Student: The target is a PTS EIIB type-3 domain-containing protein.

Target sequence: MAKMDIVLCCAGGFSTTMLMDRIKQTIHESKALNDDDFTLKAIAADFLDQEVDHMDALIMGPQVAHKLESIKPLIEPRHIPYVIVDQDTYGKMDGATVLKQLLIAKRKADMAREAAGE

Starting binder: MNAKEMEELIDKSVEASNERLKMLKEMAKEGELEKVARSLEFVLKDLERGKAYIRRFAKQPEPAKGFDAARQVRRIDKLIRKVKRLLRKVRRLL

A model of the two together, with the target as the first chain:
Amino acid sequence: MAKMDIVLCCAGGFSTTMLMDRIKQTIHESKALNDDDFTLKAIAADFLDQEVDHMDALIMGPQVAHKLESIKPLIEPRHIPYVIVDQDTYGKMDGATVLKQLLIAKRKADMAREAAGE
Amino acid sequence: MNAKEMEELIDKSVEASNERLKMLKEMAKEGELEKVARSLEFVLKDLERGKAYIRRFAKQPEPAKGFDAARQVRRIDKLIRKVKRLLRKVRRLL
């Protein structure tokens, strides 16, 4: 698997750091995934435009979901898969669910890219 | 996750919150007071979510052995008070 640079964005910093660690733990414990294939970085949504050229996937917390329309012009032309985490998943710090959803979004984006422009 | 790993995660999360507050203070100096006030309200909610998660961890007998939840909650409460002071200051300027 090619290296995947994941950006997590949320407004607060505290719970995003916790969710990021839970995702890292999920990757570490997985028999199918390798730690070296992933980087994770948490940023404030206001700085996303500075990071968009250095990321492969985006995780958005529910608190910034309302910013999706302003974010789409940055990520859609770059074919960056994304997930908006629902409030229940985020409140539980359910890293496994978030990672699964992100990998599904990535696979769909890769398949669509292959089908359209090989 | 054991008690030591949870304490290290809390350390990182407190540091991340402090860096966020530093950024918000700079934005306030630049005159973005409405945006800063809304962001500080969110930071408060985020810190309360963090305390709830810590309390859930502390209820687990094996992983939480030796974990001083009350001390960690006090650390976050200190940060909440810091955020509330800044929010009051920003609101007075609006």
């Amino acid at each position: 698997m090619a290296k995947m640079d994941i950006v997590l964005c949320c407004a607060g910093g505290f719970s995003t750091t916790m969710l990021m660690d839970r995702i890292k733990q999920t990757i570490h414990e997985s028999k199918a995934l390798n730690d070296d294939d992933f980087t994770l970085k948490a940023i404030a949504a206001d700085f996303l435009d500075q990071e968009v050229d250095h990321m492969d996937a985006l995780i958005m917390g529910p608190q910034v979901a309302h910013k999706l329309e302003s974010i789409k012009p940055l990520i859609e032309p770059r074919h960056i898969p994304y997930v908006i985490v629902d409030q229940d998943t985020y409140g539980k710090m359910d890293g496994a669910t978030v990672l699964k959803q992100l990998l599904i979004a990535k696979r769909k984006a890769d398949m669509a890219r292959e089908a359209a422009g090989e | 996750m054991n008690a030591k790993e949870m304490e290290e995660l809390i350390d990182k999360s407190v540091e991340a919150s402090n860096e966020r507050l530093k950024m918000l203070k700079e934005m306030a100096k630049e005159g973005e007071l409405e945006k800063v006030a809304r962001s500080l309200e969110f930071v408060l909610k985020d810190l309360e979510r963090g305390k709830a998660y810590i309390r859930r961890f502390a209820k687990q007998p094996e992983p939480a052995k030796g974990f001083d939840a009350a001390r960690q909650v006090r650390r976050i409460d200190k940060l909440i008070r810091k955020v509330k002071r800044l929010l009051r200051k920003v609101r007075r300027l609006l």

All structures and binding effects here are computational predictions, with no experimental measurements behind them.

What does the binder mutant p.Ala16Tyr/p.Tyr53Glu do?

Tutor: Ala16, in binder helix 1, grazes target Gly13 and Thr17, while Tyr53, in helix 2, rests on target Met18 and Met93. The mutant ranks far lower than the start, which remains the reference. No reliable pose emerges, so crowding at 16 and lost methionine packing are only possible explanations.

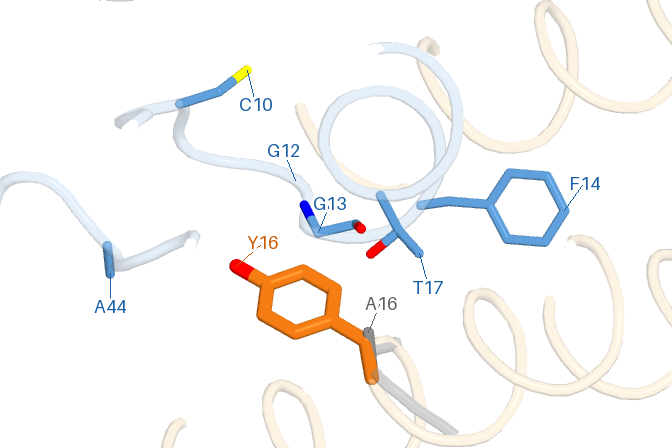
Binder p.Ala16Tyr overlaid near target Gly13 and Thr17, with the old side chain gray, the new one orange and target residues blue. These views use one predicted model apiece and draw its polar contacts as dashes; the discussion ignores those that don't recur across predictions.

Student: What about p.Ala16Ile/p.Ser17Asp/p.Val73Ile?

Tutor: Beside Ala16, Ser17 brushes target Gly13 and Phe14; Val73, in helix 3, has no steady contact. This is a predicted gain and becomes the reference. The pose shifts: Ile16 packs against target Gly13, Ala42, Ile43 and Ala44, and Asp17 hydrogen-bonds to the Gly13 backbone. Binder Ile73 stays unengaged, so the first two mutations probably matter more, though neither is isolated.

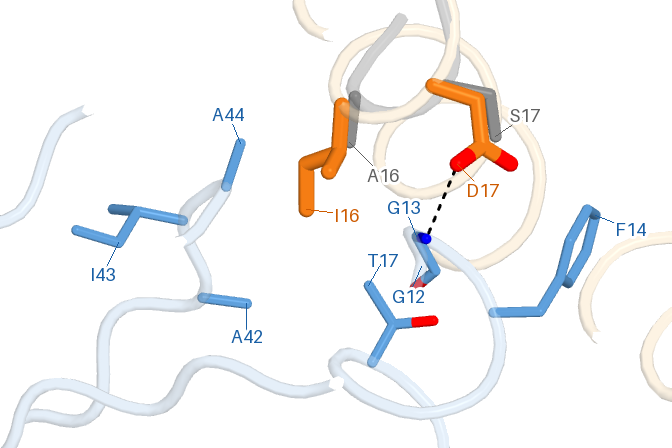
Binder p.Ala16Ile/p.Ser17Asp near target Gly13 and Ala42 to Ala44.

Student: And p.Arg20Trp?

Tutor: Arg20, in helix 1, lightly touches target Ala11 and Asp46. Replacing it is predicted to impair binding. Tryptophan lies against target Ala11 and Val64, but a flexible positive side chain may better suit the nearby aspartate.

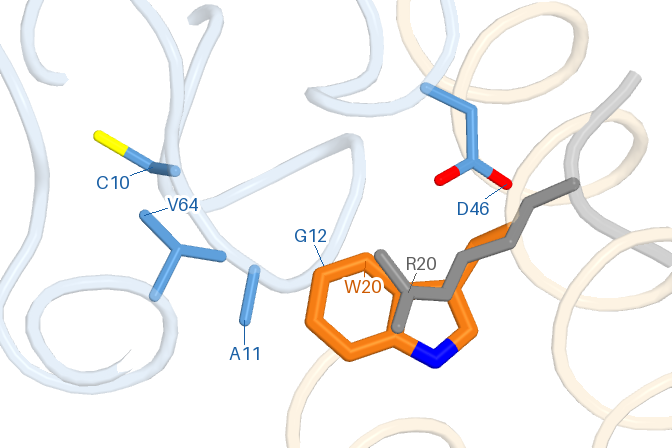
Binder p.Arg20Trp with target Ala11, Asp46 and Val64.

Student: How does p.Ser13Leu/p.Glu19Val fare?

Tutor: In helix 1, Ser13 sits against target Gly13 and Phe14, hydrogen-bonding to the Gly13 backbone and Thr17. Binder Glu19 leans on target Phe47. The predicted loss is large, with no dependable pose. Leucine may be too big for such a close approach, although valine could contribute.

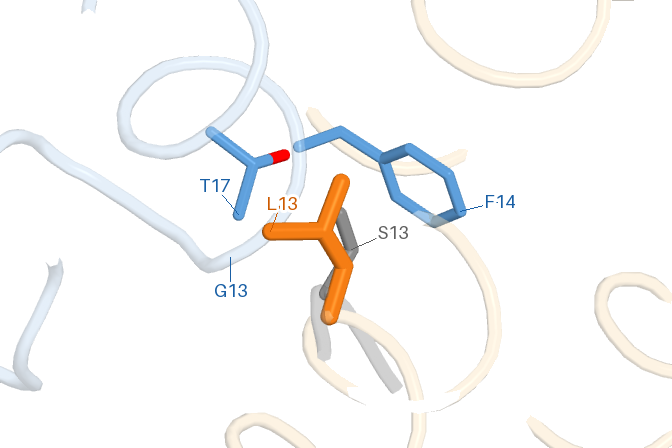
Binder p.Ser13Leu overlaid beside target Gly13, Phe14 and Thr17.

Student: What happens with p.Ile16Gln/p.Asp17Asn/p.Ile76Ala?

Tutor: Binder Ile16 and Asp17 both engage target Gly13, and Ile76 reaches target Phe14 from helix 3. This mutant ranks far lower and cannot be placed confidently. It gives up two sizeable nonpolar side chains and a charge, any of which might matter.

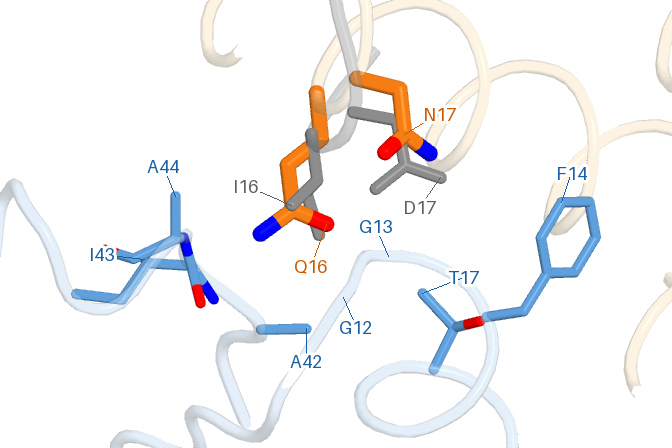
Binder p.Ile16Gln/p.Asp17Asn overlaid near target Gly13, Phe14 and Ile43.

Student: And p.Ile10Met/p.Arg49Glu?

Tutor: Ile10, in helix 1, touches target Phe14. Arg49, in helix 2, contacts target Met93 and hydrogen-bonds to the Gly91 backbone. Predicted binding is essentially unchanged, so the reference stays. Methionine keeps the Phe14 contact, while glutamate only skims target Tyr90. New packing elsewhere, including binder Tyr53 on target Phe14, may offset the lost contacts.

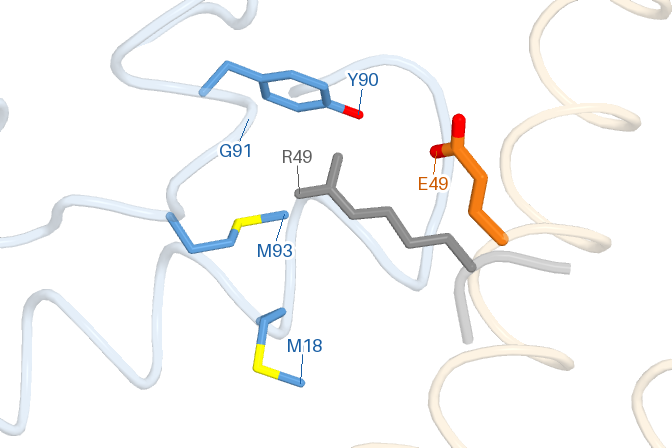
Binder p.Arg49Glu with target Tyr90, Gly91 and Met93.

Student: What does p.Asp17His/p.Ile76Val do?

Tutor: Binder Asp17 bonds to the target's Gly13 backbone, and binder Ile76 meets target Phe14. The mutant is predicted to bind much more weakly and has no trustworthy pose. Histidine may be a poor substitute for a compact hydrogen-bond acceptor, and valine may fall short of the ring.

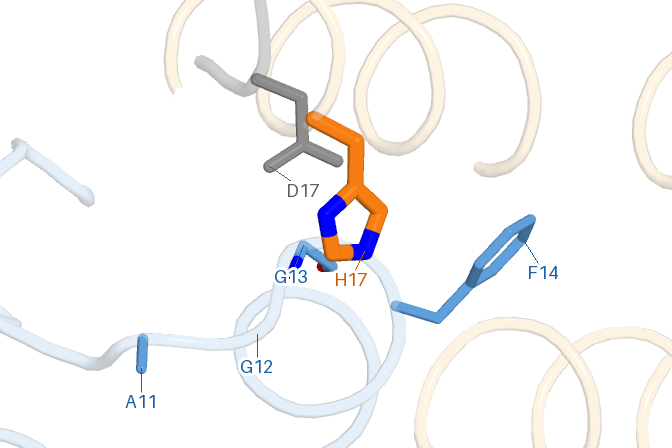
Binder p.Asp17His beside target Ala11 to Phe14.

Student: How about p.Ser13Trp/p.Ile16Trp?

Tutor: Both original residues lie against target Gly13. There is a large predicted loss, with no convincing pose. Glycine lets a helix come very close, and two indole rings probably prevent that approach.

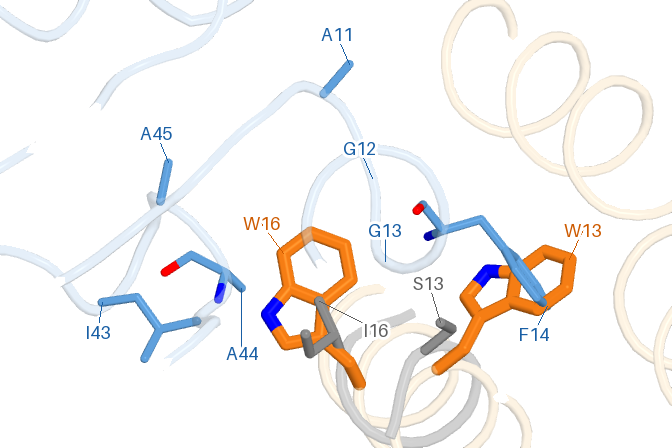
Binder p.Ser13Trp/p.Ile16Trp overlaid near target Gly13, Phe14 and Ala44.

Student: And p.Ser13Ala/p.Ser39Asp?

Tutor: Ser13 has its hydrogen bonds to target Gly13 and Thr17; Ser39, in helix 2, has no consistent partner. The pair is predicted to improve binding and becomes the reference. Ala13 packs against target Gly13 and Phe14 without those bonds, and Asp39 just reaches target His66. Small size may count for more than polarity at 13, though the two effects are not separated.

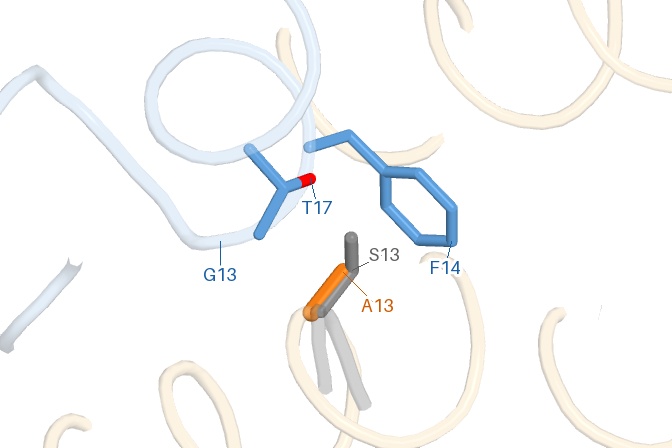
Binder p.Ser13Ala with target Gly13, Phe14 and Thr17.

Student: What comes of p.Leu9Ser/p.Ala13Gln?

Tutor: Leu9, in helix 1, rests on target Thr17, and Ala13 on target Gly13 and Phe14. The mutant ranks far lower, its placement uncertain. Glutamine may overcrowd position 13, while serine offers less nonpolar surface at 9.

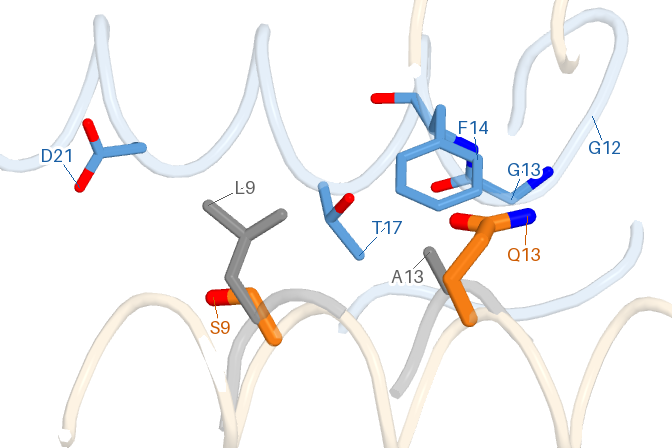
Binder p.Leu9Ser/p.Ala13Gln overlaid near target Gly13, Thr17 and Asp21.

Student: And p.Ile16Ser/p.Asp17Gly?

Tutor: Ile16 covers target Gly13 and Ala42 to Ala44, while Asp17 holds the target's Gly13 backbone. A large loss is predicted. In a shifted pose, serine touches target Gly13 and hydrogen-bonds to Thr17 but leaves the Ala42 patch, and glycine barely reaches target Gly12. The helix seems to lose its anchoring, and glycine may also destabilize it.

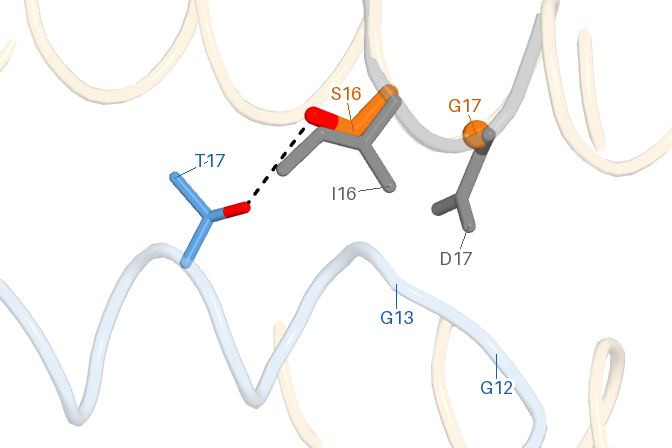
Binder p.Ile16Ser/p.Asp17Gly near target Gly12, Gly13 and Thr17.

Student: What about p.Lys12Thr/p.Ile16Ser/p.Arg49Tyr?

Tutor: Lys12, in helix 1, lies on target Thr17, and Ile16 fills its patch. Binder Arg49 contacts target Met18 and Met93 and bonds to the Tyr90 and Gly91 backbones. This ranks far lower. Threonine and serine make only glancing contacts; tyrosine packs against target Ser15 and both methionines without the hydrogen bonds. Both mutants with Ser16 fare badly, suggesting that position needs more bulk.

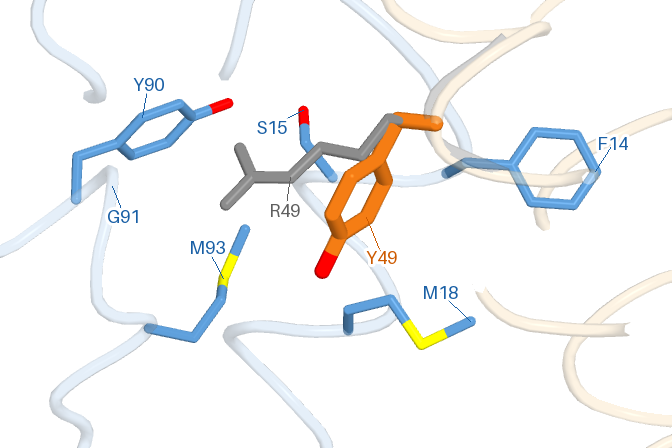
Binder p.Arg49Tyr with target Ser15, Met18, Tyr90 and Met93.

Student: What does p.Lys12Arg do?

Tutor: Lys12 packs against target Thr17. With arginine, the binder is predicted to bind more tightly, and this becomes the reference. Arg12 keeps that contact and adds a hydrogen bond to the target's Ala42 backbone. Since the charge is unchanged, the guanidinium group's reach and extra donors are the likely reason.

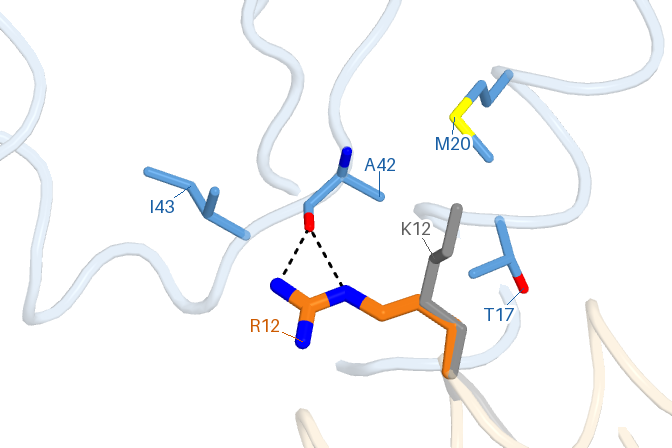
Binder p.Lys12Arg with target Thr17 and Ala42.

Student: And p.Glu8Gln/p.Leu9Phe/p.Arg20Trp?

Tutor: In helix 1, Glu8 has no stable contact, Leu9 touches target Thr17 and Asp21, and Arg20 now meets target Ala44 and forms a salt bridge with target Asp46. The predicted loss is large. Phenylalanine reaches target Phe14, Thr17 and Met18, and tryptophan target Ala11 and Val64. That packing apparently cannot repay losing the salt bridge and binder Arg12's hydrogen bond.

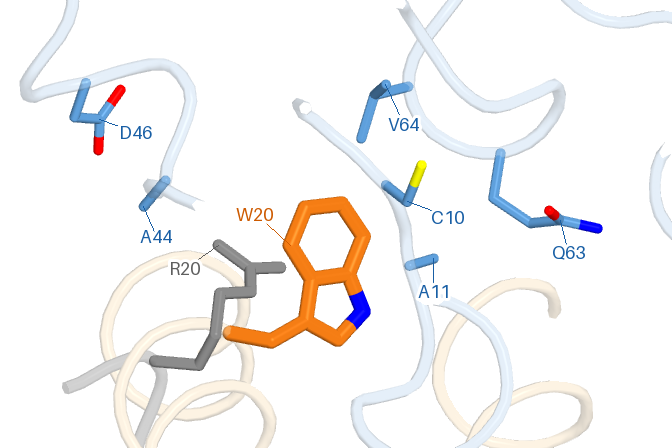
Binder p.Arg20Trp among target Ala11, Ala44, Asp46 and Val64.

Student: How does p.Arg12Lys/p.Arg20Trp/p.Val43Ile compare?

Tutor: The arginines hold target Ala42 and Asp46, respectively, and Val43, in helix 2, grazes target Ala11. The mutant ranks far lower. Lysine retains only target Thr17, tryptophan settles on target Ala11 and Gly12, and isoleucine makes no lasting contact. Removing both polar links is a plausible cause.

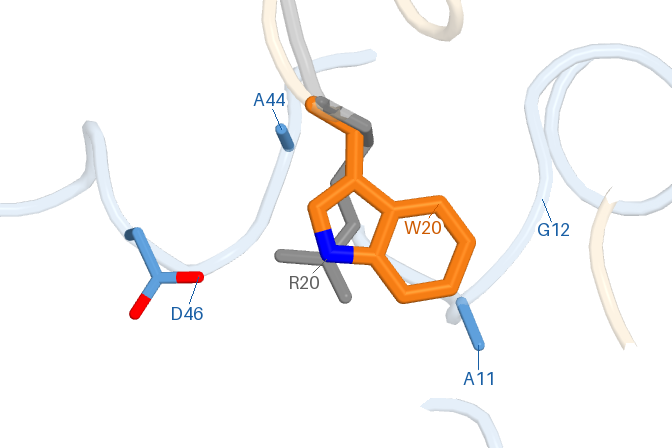
Binder p.Arg20Trp near target Ala11, Gly12 and Asp46.

Student: What about p.Leu9Phe alone?

Tutor: Leu9 sits on target Thr17 and Asp21. This mutation is predicted to impair binding greatly. The ring contacts target Phe14, Thr17 and Met18, but binder Arg12 loses target Ala42, pairing with target Asp21 instead, and binder Ile16 loses target Ile43. The extra bulk probably disturbs its neighbors.

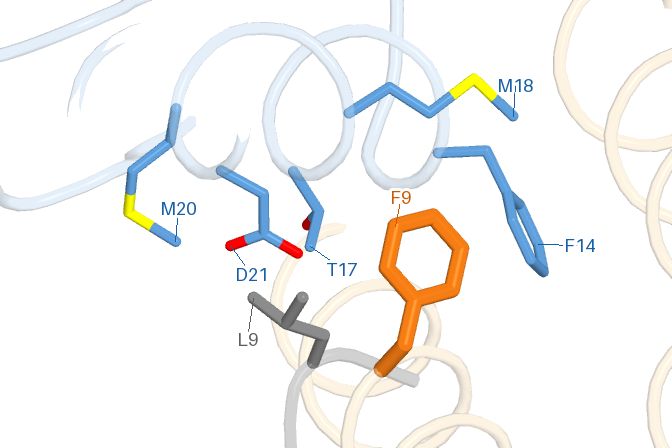
Binder p.Leu9Phe with target Phe14, Thr17, Met18 and Asp21.

Student: And p.Asp46His/p.Leu47Trp/p.Ile76Phe?

Tutor: The binder's own Asp46, in helix 2, hydrogen-bonds to the backbone of target Gly13, Phe14 and Ser15, and to the Ser15 side chain. Binder Leu47 and Ile76 touch target Phe14. The mutant is predicted to bind far more weakly. Histidine only brushes the target, tryptophan has no steady contact, and phenylalanine keeps Phe14. A carboxylate suits the backbone NH groups at the start of a helix, so its removal is the leading suspect, though not isolated.

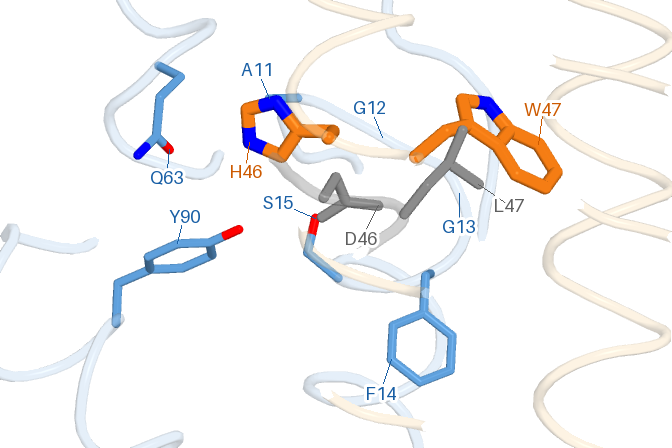
Binder p.Asp46His/p.Leu47Trp near target Gly12 to Ser15.

Student: What happens with p.Leu9Ile/p.Ile76Leu?

Tutor: Leu9 contacts target Thr17 and Asp21, and Ile76 target Phe14. This ranks lower. Ile9 keeps both partners, but binder Leu76 and Leu47 no longer hold the Phe14 ring, suggesting that shape matters there even at equal size.

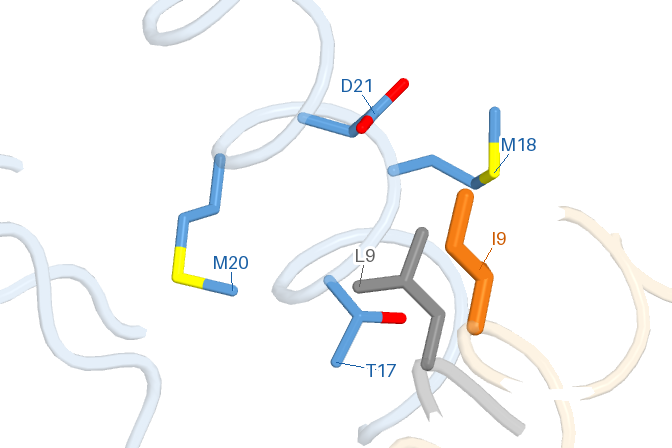
Binder p.Leu9Ile with target Thr17 and Asp21.

Student: And p.Glu19Met/p.Arg49Phe?

Tutor: Glu19 leans on target Phe47; Arg49 hydrogen-bonds to target Tyr90 and Gly91 and touches Met93. The result is a predicted loss. Methionine retains Phe47, while phenylalanine packs against target Phe14, Met18 and Met93 without hydrogen bonds. Their absence may contribute, but the earlier Glu49 mutant lost its Gly91 bond with little net change, so the contacts do not fully explain this.

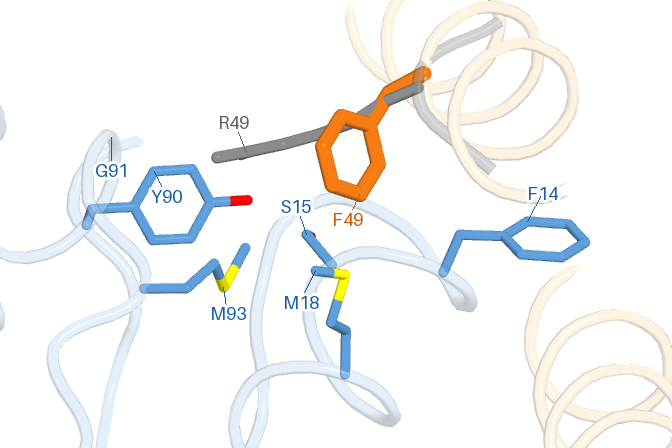
Binder p.Arg49Phe with target Phe14, Met18, Tyr90 and Met93.

Student: Which design is best overall?

Tutor: The reference carrying p.Lys12Arg/p.Ser13Ala/p.Ala16Ile/p.Ser17Asp/p.Ser39Asp/p.Val73Ile. It ranks far higher than the start, and its interface is predicted with confidence.

Final binder: MNAKEMEELIDRAVEIDNERLKMLKEMAKEGELEKVARDLEFVLKDLERGKAYIRRFAKQPEPAKGFDAARQIRRIDKLIRKVKRLLRKVRRLL

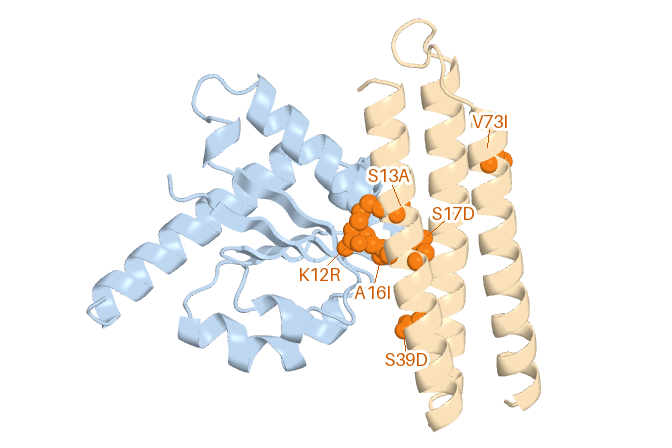
The final complex, with the target pale blue, the binder pale orange and side chains that differ from the start as orange spheres.

Student: What does this target want from a binder?

Tutor: The predictions favor a close fit around target Gly13 and Phe14. On binder helix 1, that means a small residue at 13, a medium nonpolar one such as isoleucine at 16, and aspartate at 17. Arginines at 12 and 20 add links to the target's Ala42 backbone and Asp46 side chain.

On helix 2, they favor keeping binder Asp46 against the backbone of target Gly13 to Ser15 and, less certainly, Arg49 near target Tyr90 and Gly91. Binder Ile10, Leu47 and Ile76 gather from all three helices around target Phe14, while binder Tyr53 covers target Met18.

The clearest things to avoid are phenylalanine at 9 and tryptophan at 20, each a predicted loss alone. Combined mutants also argue against bulk at 13, polar or aromatic residues at 16, replacing the aspartates at 17 and 46, and reshaping Ile76.